The target was an N-acetyltransferase domain-containing protein from Eubacteriales.

Target sequence: MQHKLIIEAELSKESLRIIEEGLRQFSLSKTSEENSPLNILLKRDDGQLMGGLQGNHNAHWLYINALWVESQHRGKGYGKNMMLAAEQEAVKRGVTQSYLQTVHSLGFYQKLGYKVFSVIENSPTGFNMYYVKKSLIDILN

Starting minibinder sequence: SKPELEVVSDGEENPELKLFKKKLKEFIKKERKRFKKIIKGEEPFEEDDKDPSYDVPLYELLN

Computed backbone of the complex, before any changes:
Amino acid sequence: MQHKLIIEAELSKESLRIIEEGLRQFSLSKTSEENSPLNILLKRDDGQLMGGLQGNHNAHWLYINALWVESQHRGKGYGKNMMLAAEQEAVKRGVTQSYLQTVHSLGFYQKLGYKVFSVIENSPTGFNMYYVKKSLIDILN
Amino acid sequence: SKPELEVVSDGEENPELKLFKKKLKEFIKKERKRFKKIIKGEEPFEEDDKDPSYDVPLYELLN
Repeated sequence: MQHKLIIEAELSKESLRIIEEGLRQFSLSKTSEENSPLNILLKRDDGQLMGGLQGNHNAHWLYINALWVESQHRGKGYGKNMMLAAEQEAVKRGVTQSYLQTVHSLGFYQKLGYKVFSVIENSPTGFNMYYVKKSLIDILN
Repeated sequence: SKPELEVVSDGEENPELKLFKKKLKEFIKKERKRFKKIIKGEEPFEEDDKDPSYDVPLYELLN
């Protein structure tokens, strides 16, 4: 069943609860001992650091806080590879959902199976902020 | 050979993780300056739908 994405100014109560719970879990992961880091490093074969992914999770949700590749190494699929590695590791740890926020990379995450569940419009920057999520249960197949 | 992906073990004592966090923080400082220019219309806003060079929450760029 298609979610009713009333993107403009109206959120369903269910969608708002999901957003609030995700933000609350993120806030707890910043300050709680129950928070578990999940970080991926991208390294050349000589050990030189090329980029990384910074995330954290609780029992249910992986939050991806940052994804970064050195400028000289961009455009080569490393961001995708780090995302897939983080998702696979989260699944090994029993996590079933992943979410993040993006302003300028929505299409990238959508191609990885993430779906928009909220949009904050007319942010202070004048750009939309998209909250996207993905169920990791299907990766178990 | 090819670049390798390392899942960092839980814990605080990984010098390469510390280096990554330092580089990321320095990049965010530079990007904050760029976003101020974008907001003022002095630089274009660019979307990266294929393989982003970075992604961080907007509040990191405004603080």

All structures and binding effects described here were predicted by computation, not measured.

## Mutant 1

With lysine in place of Pro3 and isoleucine in place of Pro52, the binder's predicted binding was about unchanged. Lys3 gave up the proline's packing against target Leu42, Met50 and Tyr78. Ile52, in the second strand, kept target Leu67 and Phe108 and added Gly79, Ser105 and Tyr109. Loss and gain may have cancelled, and the starting sequence remained the working design.

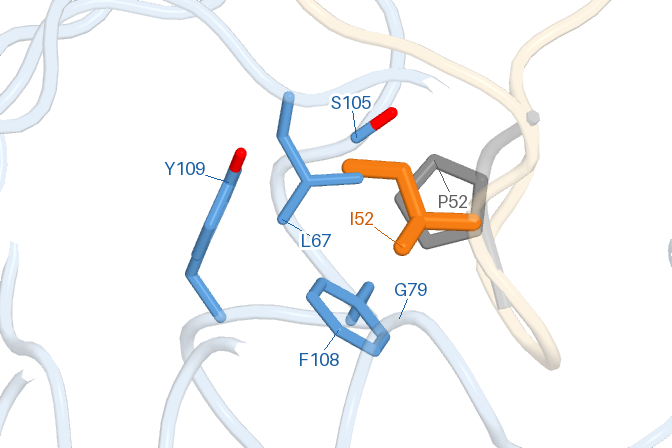
Isoleucine in place of Pro52 near target Leu67, Phe108 and Tyr109, with the old side chain gray, the new one orange and target residues blue. Dashes in these pictures mark polar contacts in a single prediction; the description keeps to bonds found in a majority of the models.

## Mutant 2

Lysine in place of Pro3 and glutamate in place of Leu19 made the binder bind worse in the prediction. Lys3 touched target Met50 and Tyr78 but not Leu42, while Glu19 still lay against target Leu49. Both mutations put charge beside hydrophobic residues, but their effects could not be separated.

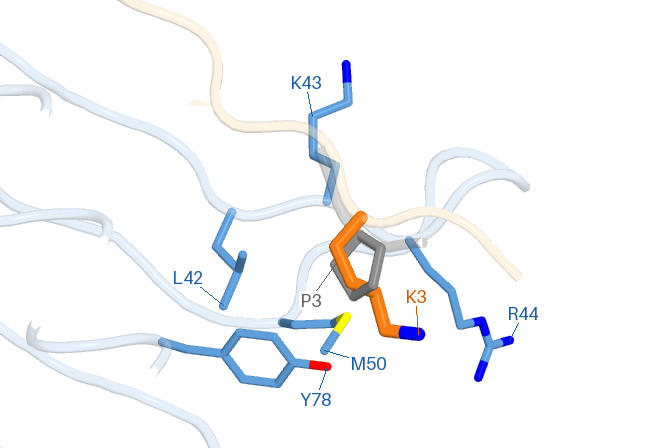
Lysine in place of Pro3, with target Leu42, Met50 and Tyr78.

## Mutant 3

With lysine in place of Glu4 and asparagine in place of Glu16, the modelled complex held about as before. Lys4 preserved the backbone hydrogen bond to target Lys43. Asn16 still packed against that lysine but lost the salt bridge, which appeared dispensable here.

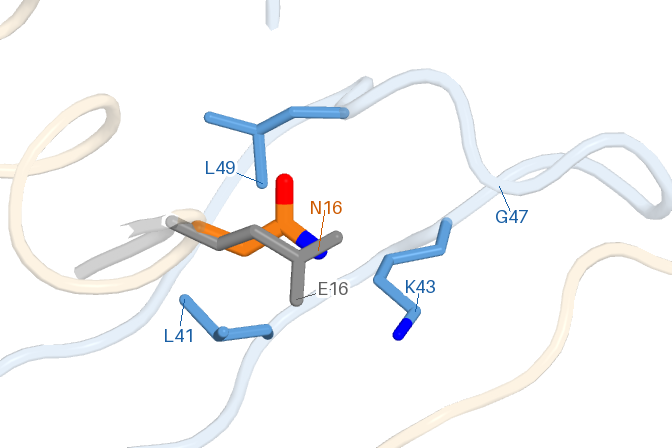
Asparagine in place of Glu16, with target Leu41, Lys43 and Leu49.

## Mutant 4

For tyrosine in place of Glu4, threonine in place of Asp55 and arginine in place of Tyr59, the binding prediction improved. Tyr4 added packing along target Lys43, Arg44 and Asp45. Thr55 kept hydrogen bonds to target Leu67 and Tyr109, losing one to Thr102 but sparing the site a charge. Whereas Tyr59 had only grazed target Asn65, Arg59 lay against the helix bearing Lys13 and Arg17 and formed a salt bridge with its Glu20. Any of the three could have contributed, and all entered the working design.

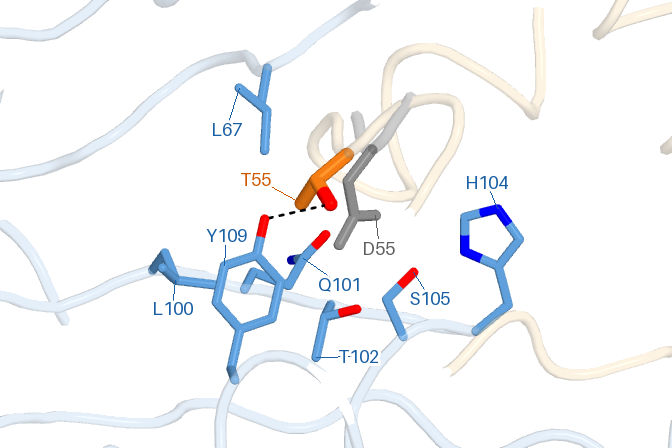
Threonine in place of Asp55, with target Leu67, Thr102 and Tyr109.

## Mutant 5

Leucine in place of Pro3, proline in place of Glu16 and glutamate in place of Val56 made predicted binding much worse. Leu3 touched more of the target than the proline had, including Leu42 and His73. However, Pro16 lost the salt bridge to target Lys43 and may have strained the binder's helix, while Glu56 brought a charge against hydrophobic target Val103.

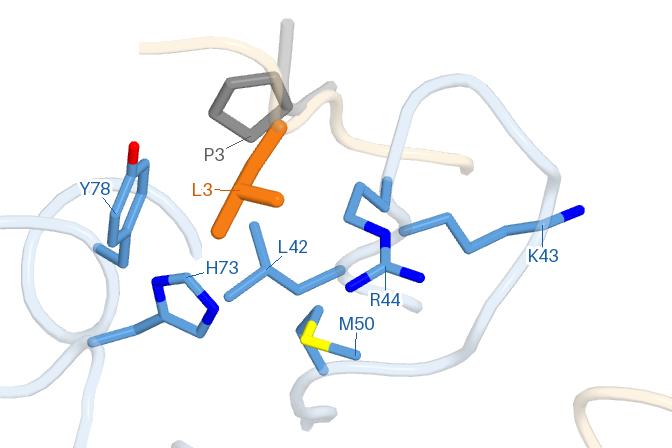
Leucine in place of Pro3, with target Leu42, Met50, His73 and Tyr78.

## Mutant 6

Owing to valine in place of Phe35, tryptophan in place of Asp51 and valine in place of Asn63, the modelled complex weakened. Val35 no longer reached target Phe127, and position 63 had little contact either way. Asp51 had hydrogen-bonded to the backbone of target Lys76, Gly77 and Gly79. Such a glycine-rich loop typically offers amide groups to an anion, a role tryptophan could not fill.

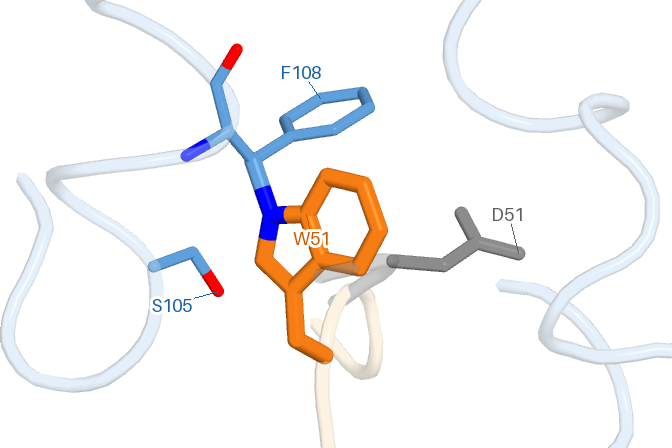
Tryptophan in place of Asp51 near target Ser105 and Phe108, with the old binder laid onto the new pose.

## Mutant 7

For leucine in place of Phe20, isoleucine in place of Glu47 and proline in place of Ser53, predicted binding fell below that of the working design. The smaller Leu20 kept target Leu41, Gly52 and Trp68 but lost Gly51 and Leu53. Ile47 made less contact with target His104. Pro53, which has no amide hydrogen, lost the backbone pairing with target Val69 and lay against Ser105, Phe108 and Tyr109 instead.

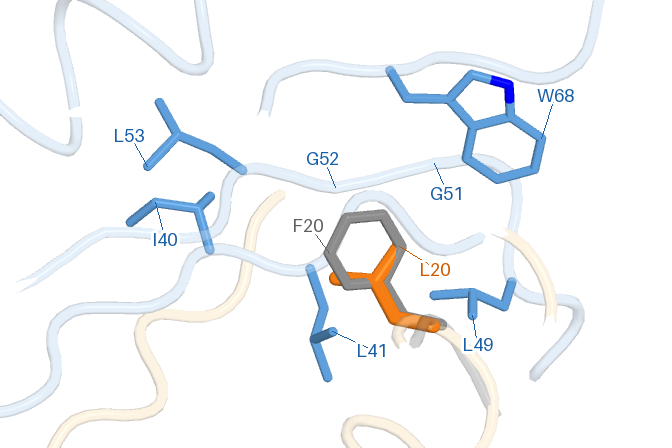
Leucine in place of Phe20, with target Leu41, Gly51, Gly52, Leu53 and Trp68.

## Mutant 8

Tyrosine in place of Pro3 and valine in place of Tyr54 left the binder with far poorer predicted binding. Tyr3 retained target Met50 and Tyr78 and added Arg44. Val54 scarcely reached target Trp68 and His104, both of which the tyrosine had packed against, making the missing ring the likelier cause.

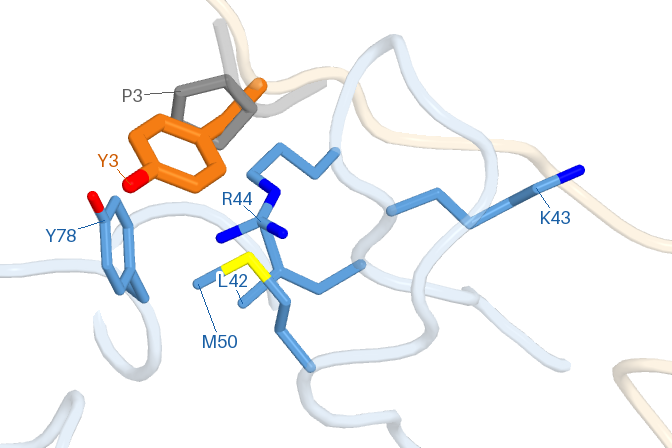
Tyrosine in place of Pro3, with target Arg44, Met50 and Tyr78.

## Mutant 9

With asparagine in place of Leu24 and tyrosine in place of Lys50, the modelled complex weakened sharply. Asn24 traded hydrophobic packing on target Trp68 for hydrogen bonds to it and Gln54. Tyr50 engaged target Trp68 and Arg74, where the lysine had only brushed Phe108. The binder also shifted on the target, so these contacts may have reflected a poorer overall fit.

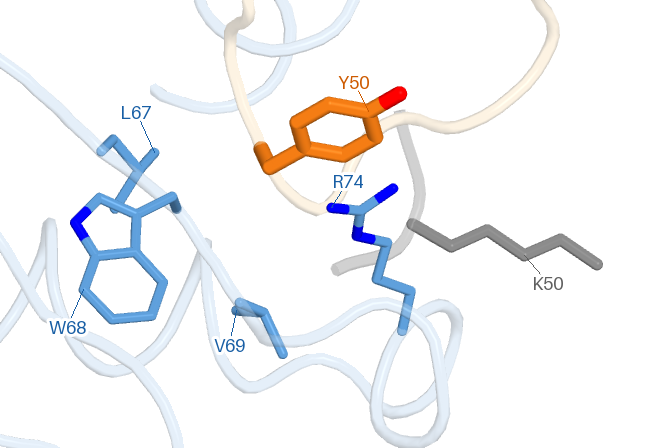
Tyrosine in place of Lys50 near target Trp68 and Arg74, with the old binder laid onto the new pose.

## Mutant 10

For valine in place of Leu17 and isoleucine in place of Pro52, the binding prediction rose above that of the working design. Val17 packed on target Asn39 as leucine had. Ile52 extended the proline's contacts with target Ser105 and Phe108 to Leu67, Gly79 and Tyr109, plausibly filling this largely hydrophobic pocket better. Both mutations were carried forward.

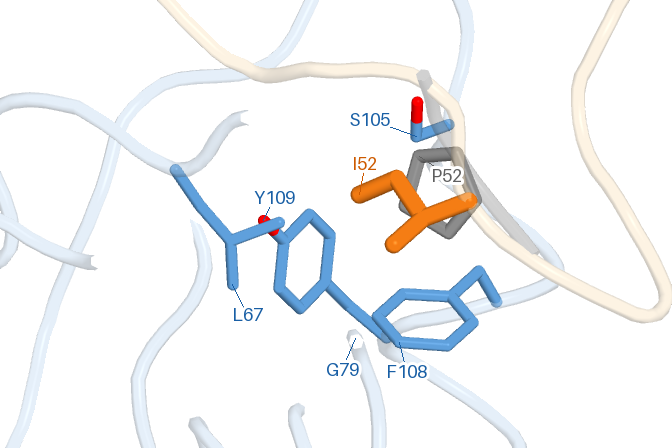
Isoleucine in place of Pro52, with target Leu67, Gly79, Ser105, Phe108 and Tyr109.

## Mutant 11

Glutamate in place of Leu19 and leucine in place of Phe45 made the binder bind better in the prediction. Glu19 stayed against target Leu49, and Leu45 kept target His104 and Phe127 but lost Val103. These contacts did not explain the gain, although binder Ser53 acquired a hydrogen bond to target His104 and binder Leu58 reached target Leu11. Both joined the working design, even though Glu19 had also appeared in the weaker mutant 2.

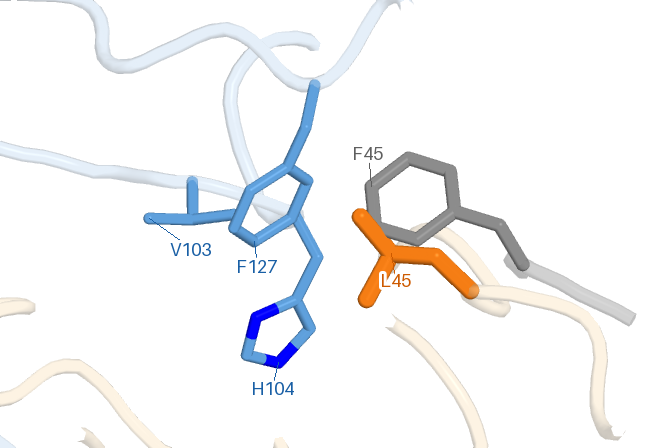
Leucine in place of Phe45, with target Val103, His104 and Phe127.

## Mutant 12

Owing to arginine in place of Tyr4, leucine in place of Asp48 and valine in place of Leu62, the modelled complex weakened greatly. Arg4 kept its backbone bond but lost the packing along target Lys43, Arg44 and Asp45. Leu48 forfeited the hydrogen bonds to target His104 and Ser105, and Val62 fell short of target Ser12. Binder Ser53 also came unpaired from target Val69.

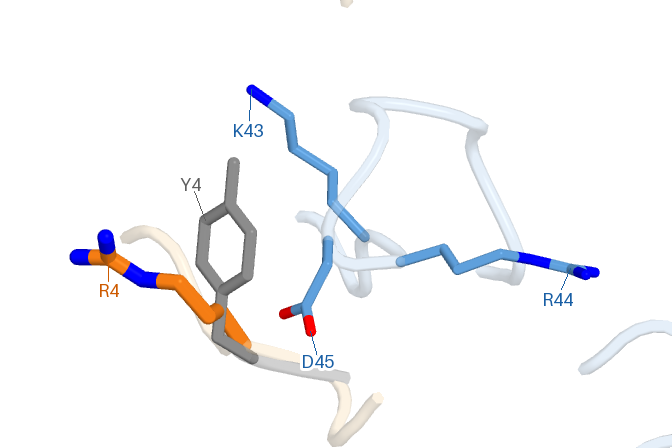
Arginine in place of Tyr4, with target Lys43, Arg44 and Asp45.

## Mutant 13

For arginine in place of Glu16 and alanine in place of Pro57, predicted binding dropped steeply. Arg16 replaced the salt bridge to target Lys43 with a close approach of like charges, probably costlier than the neutral asparagine of mutant 3. Ala57 lost most of the proline's contact with target Asn65.

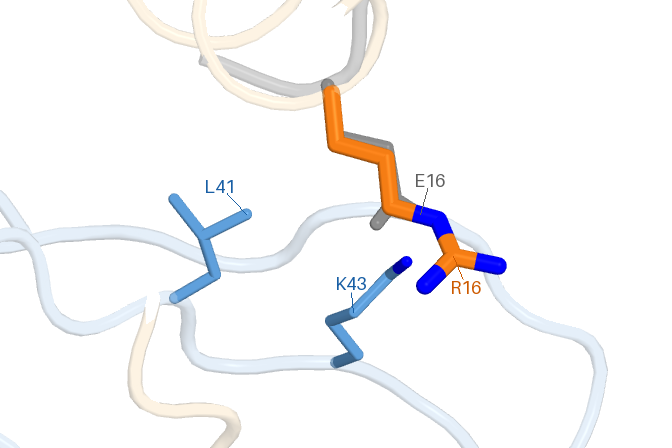
Arginine in place of Glu16, with target Leu41 and Lys43.

## Mutant 14

Asparagine in place of Asp48 and proline in place of Ile52 lowered the binder's predicted affinity. Asn48 kept the backbone bond to target His104 but lost the other hydrogen bonds to His104 and Ser105, which may have needed a carboxylate. The restored proline touched target Ser105 and Phe108 but not Leu67 or Tyr109, consistent with the pocket preferring isoleucine.

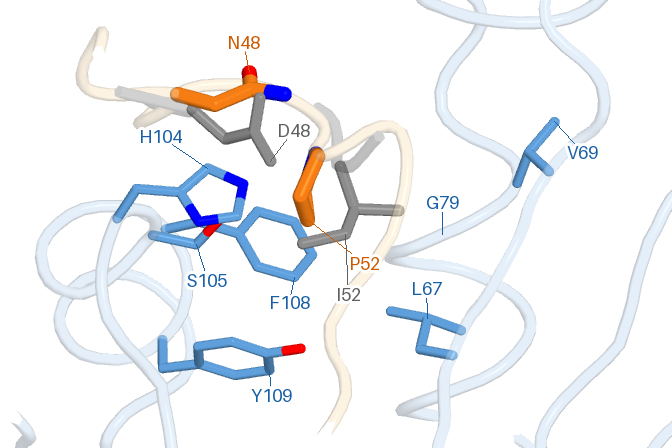
Proline in place of Ile52 and asparagine in place of Asp48, with target Leu67, His104, Ser105, Phe108 and Tyr109.

## Mutant 15

With arginine in place of Glu46 and alanine in place of Tyr54, the modelled complex became much weaker. Position 46 had little target contact before or after. Ala54 paired with the backbone of target Leu67 but lost the packing on Trp68 and His104, and binder Asp48 lost its bonds to that histidine. As in mutant 8, the outcome pointed to the missing ring.

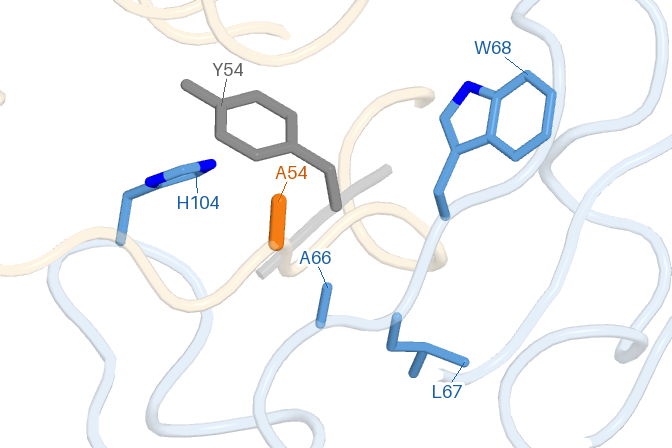
Alanine in place of Tyr54, with target Leu67, Trp68 and His104.

## Mutant 16

For threonine in place of Phe27 and tryptophan in place of Arg59, the binding prediction was far lower. Thr27 touched and hydrogen-bonded to target Trp68, but offered less hydrophobic surface than phenylalanine. Trp59 lost the salt bridge to target Glu20 and the packing on Lys13, Leu16 and Arg17, merely skimming Gln101 and Tyr131.

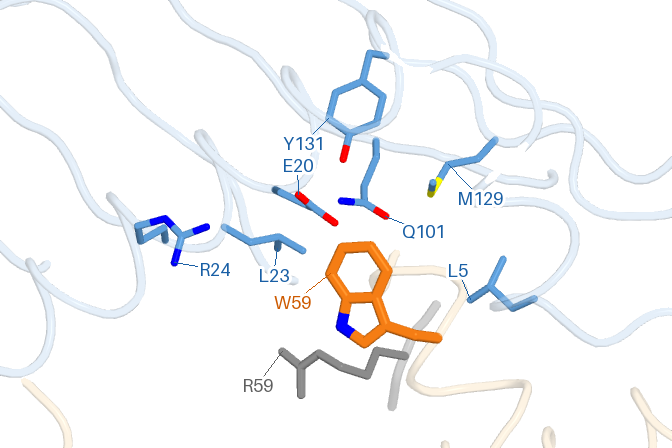
Tryptophan in place of Arg59, with target Glu20, Gln101 and Tyr131.

## Mutant 17

Alanine in place of Val7, serine in place of Glu19 and phenylalanine in place of Leu24 made predicted binding much worse. Ala7 largely gave up target Ile40 and Glu89, and Ser19 hardly met target Leu49. Phe24 added target Ala66 to its Trp68 contact, but its bulk may have displaced binder Phe20, which lost target Leu41.

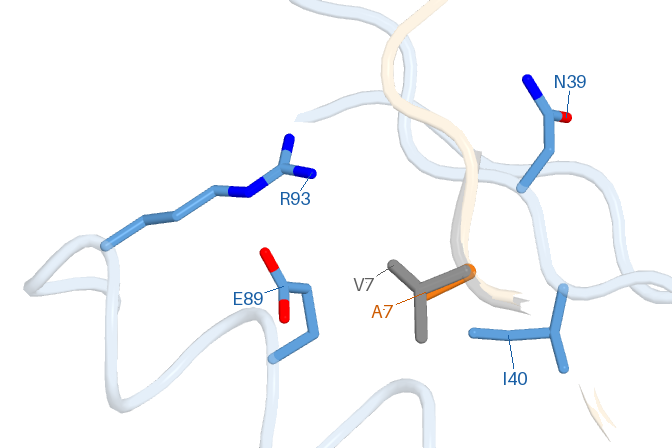
Alanine in place of Val7, with target Asn39, Ile40 and Glu89.

## Mutant 18

With phenylalanine in place of Tyr4 and phenylalanine in place of Val17, the modelled complex was about as stable as before. Phe4 reproduced the tyrosine's contacts with target Lys43, Arg44 and Asp45, suggesting that the hydroxyl was unnecessary. Phe17 kept target Asn39 and added Gln54 without evident benefit. Neither mutation was adopted.

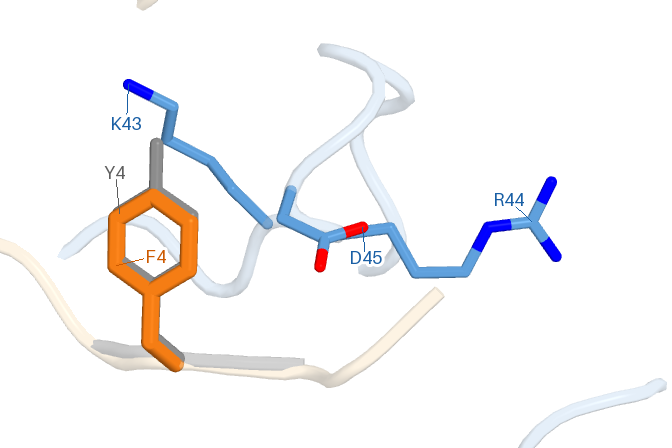
Phenylalanine in place of Tyr4, with target Lys43, Arg44 and Asp45.

## Final design and target preferences

The best design was mutant 11, which carried Tyr4, Val17, Glu19, Leu45, Ile52, Thr55 and Arg59. It was predicted to bind far better than the starting design, with a confidently modelled interface.

Final sequence: SKPYLEVVSDGEENPEVKEFKKKLKEFIKKERKRFKKIIKGEEPLEEDDKDISYTVPLRELLN

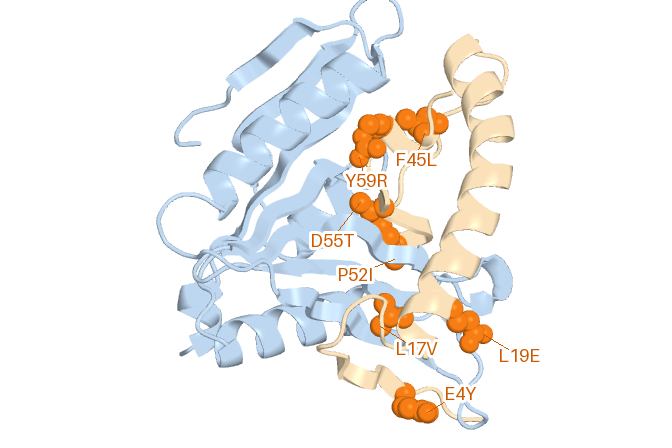
The final complex, with the target pale blue, the binder pale orange and side chains that differ from the start as orange spheres.

Because mutations were always combined, preferences at single positions remained inferences. The predictions favored two binder strands pairing with the target backbone, one along Asn39 to Lys43 and the other along Leu67 to Val69. The first suited an aromatic ring at position 4 and hydrophobic Leu5 and Val7 against target Ile40. The second suited isoleucine at 52 in the Leu67, Phe108 and Tyr109 pocket, tyrosine at 54 against target Trp68 and His104, and threonine at 55. Binder Phe20, Leu24 and Phe27 supplied further hydrophobic cover for target Trp68.

Charge was favored where it had a partner: binder Asp48 at target His104 and Ser105, Asp51 at the glycine-rich loop, and Arg59 at target Glu20. The predictions argued against a positive charge at binder position 16, proline at 16 or 53, small side chains at 7 or 54, polar replacements at 24 or 27, and tryptophan at 51 or 59.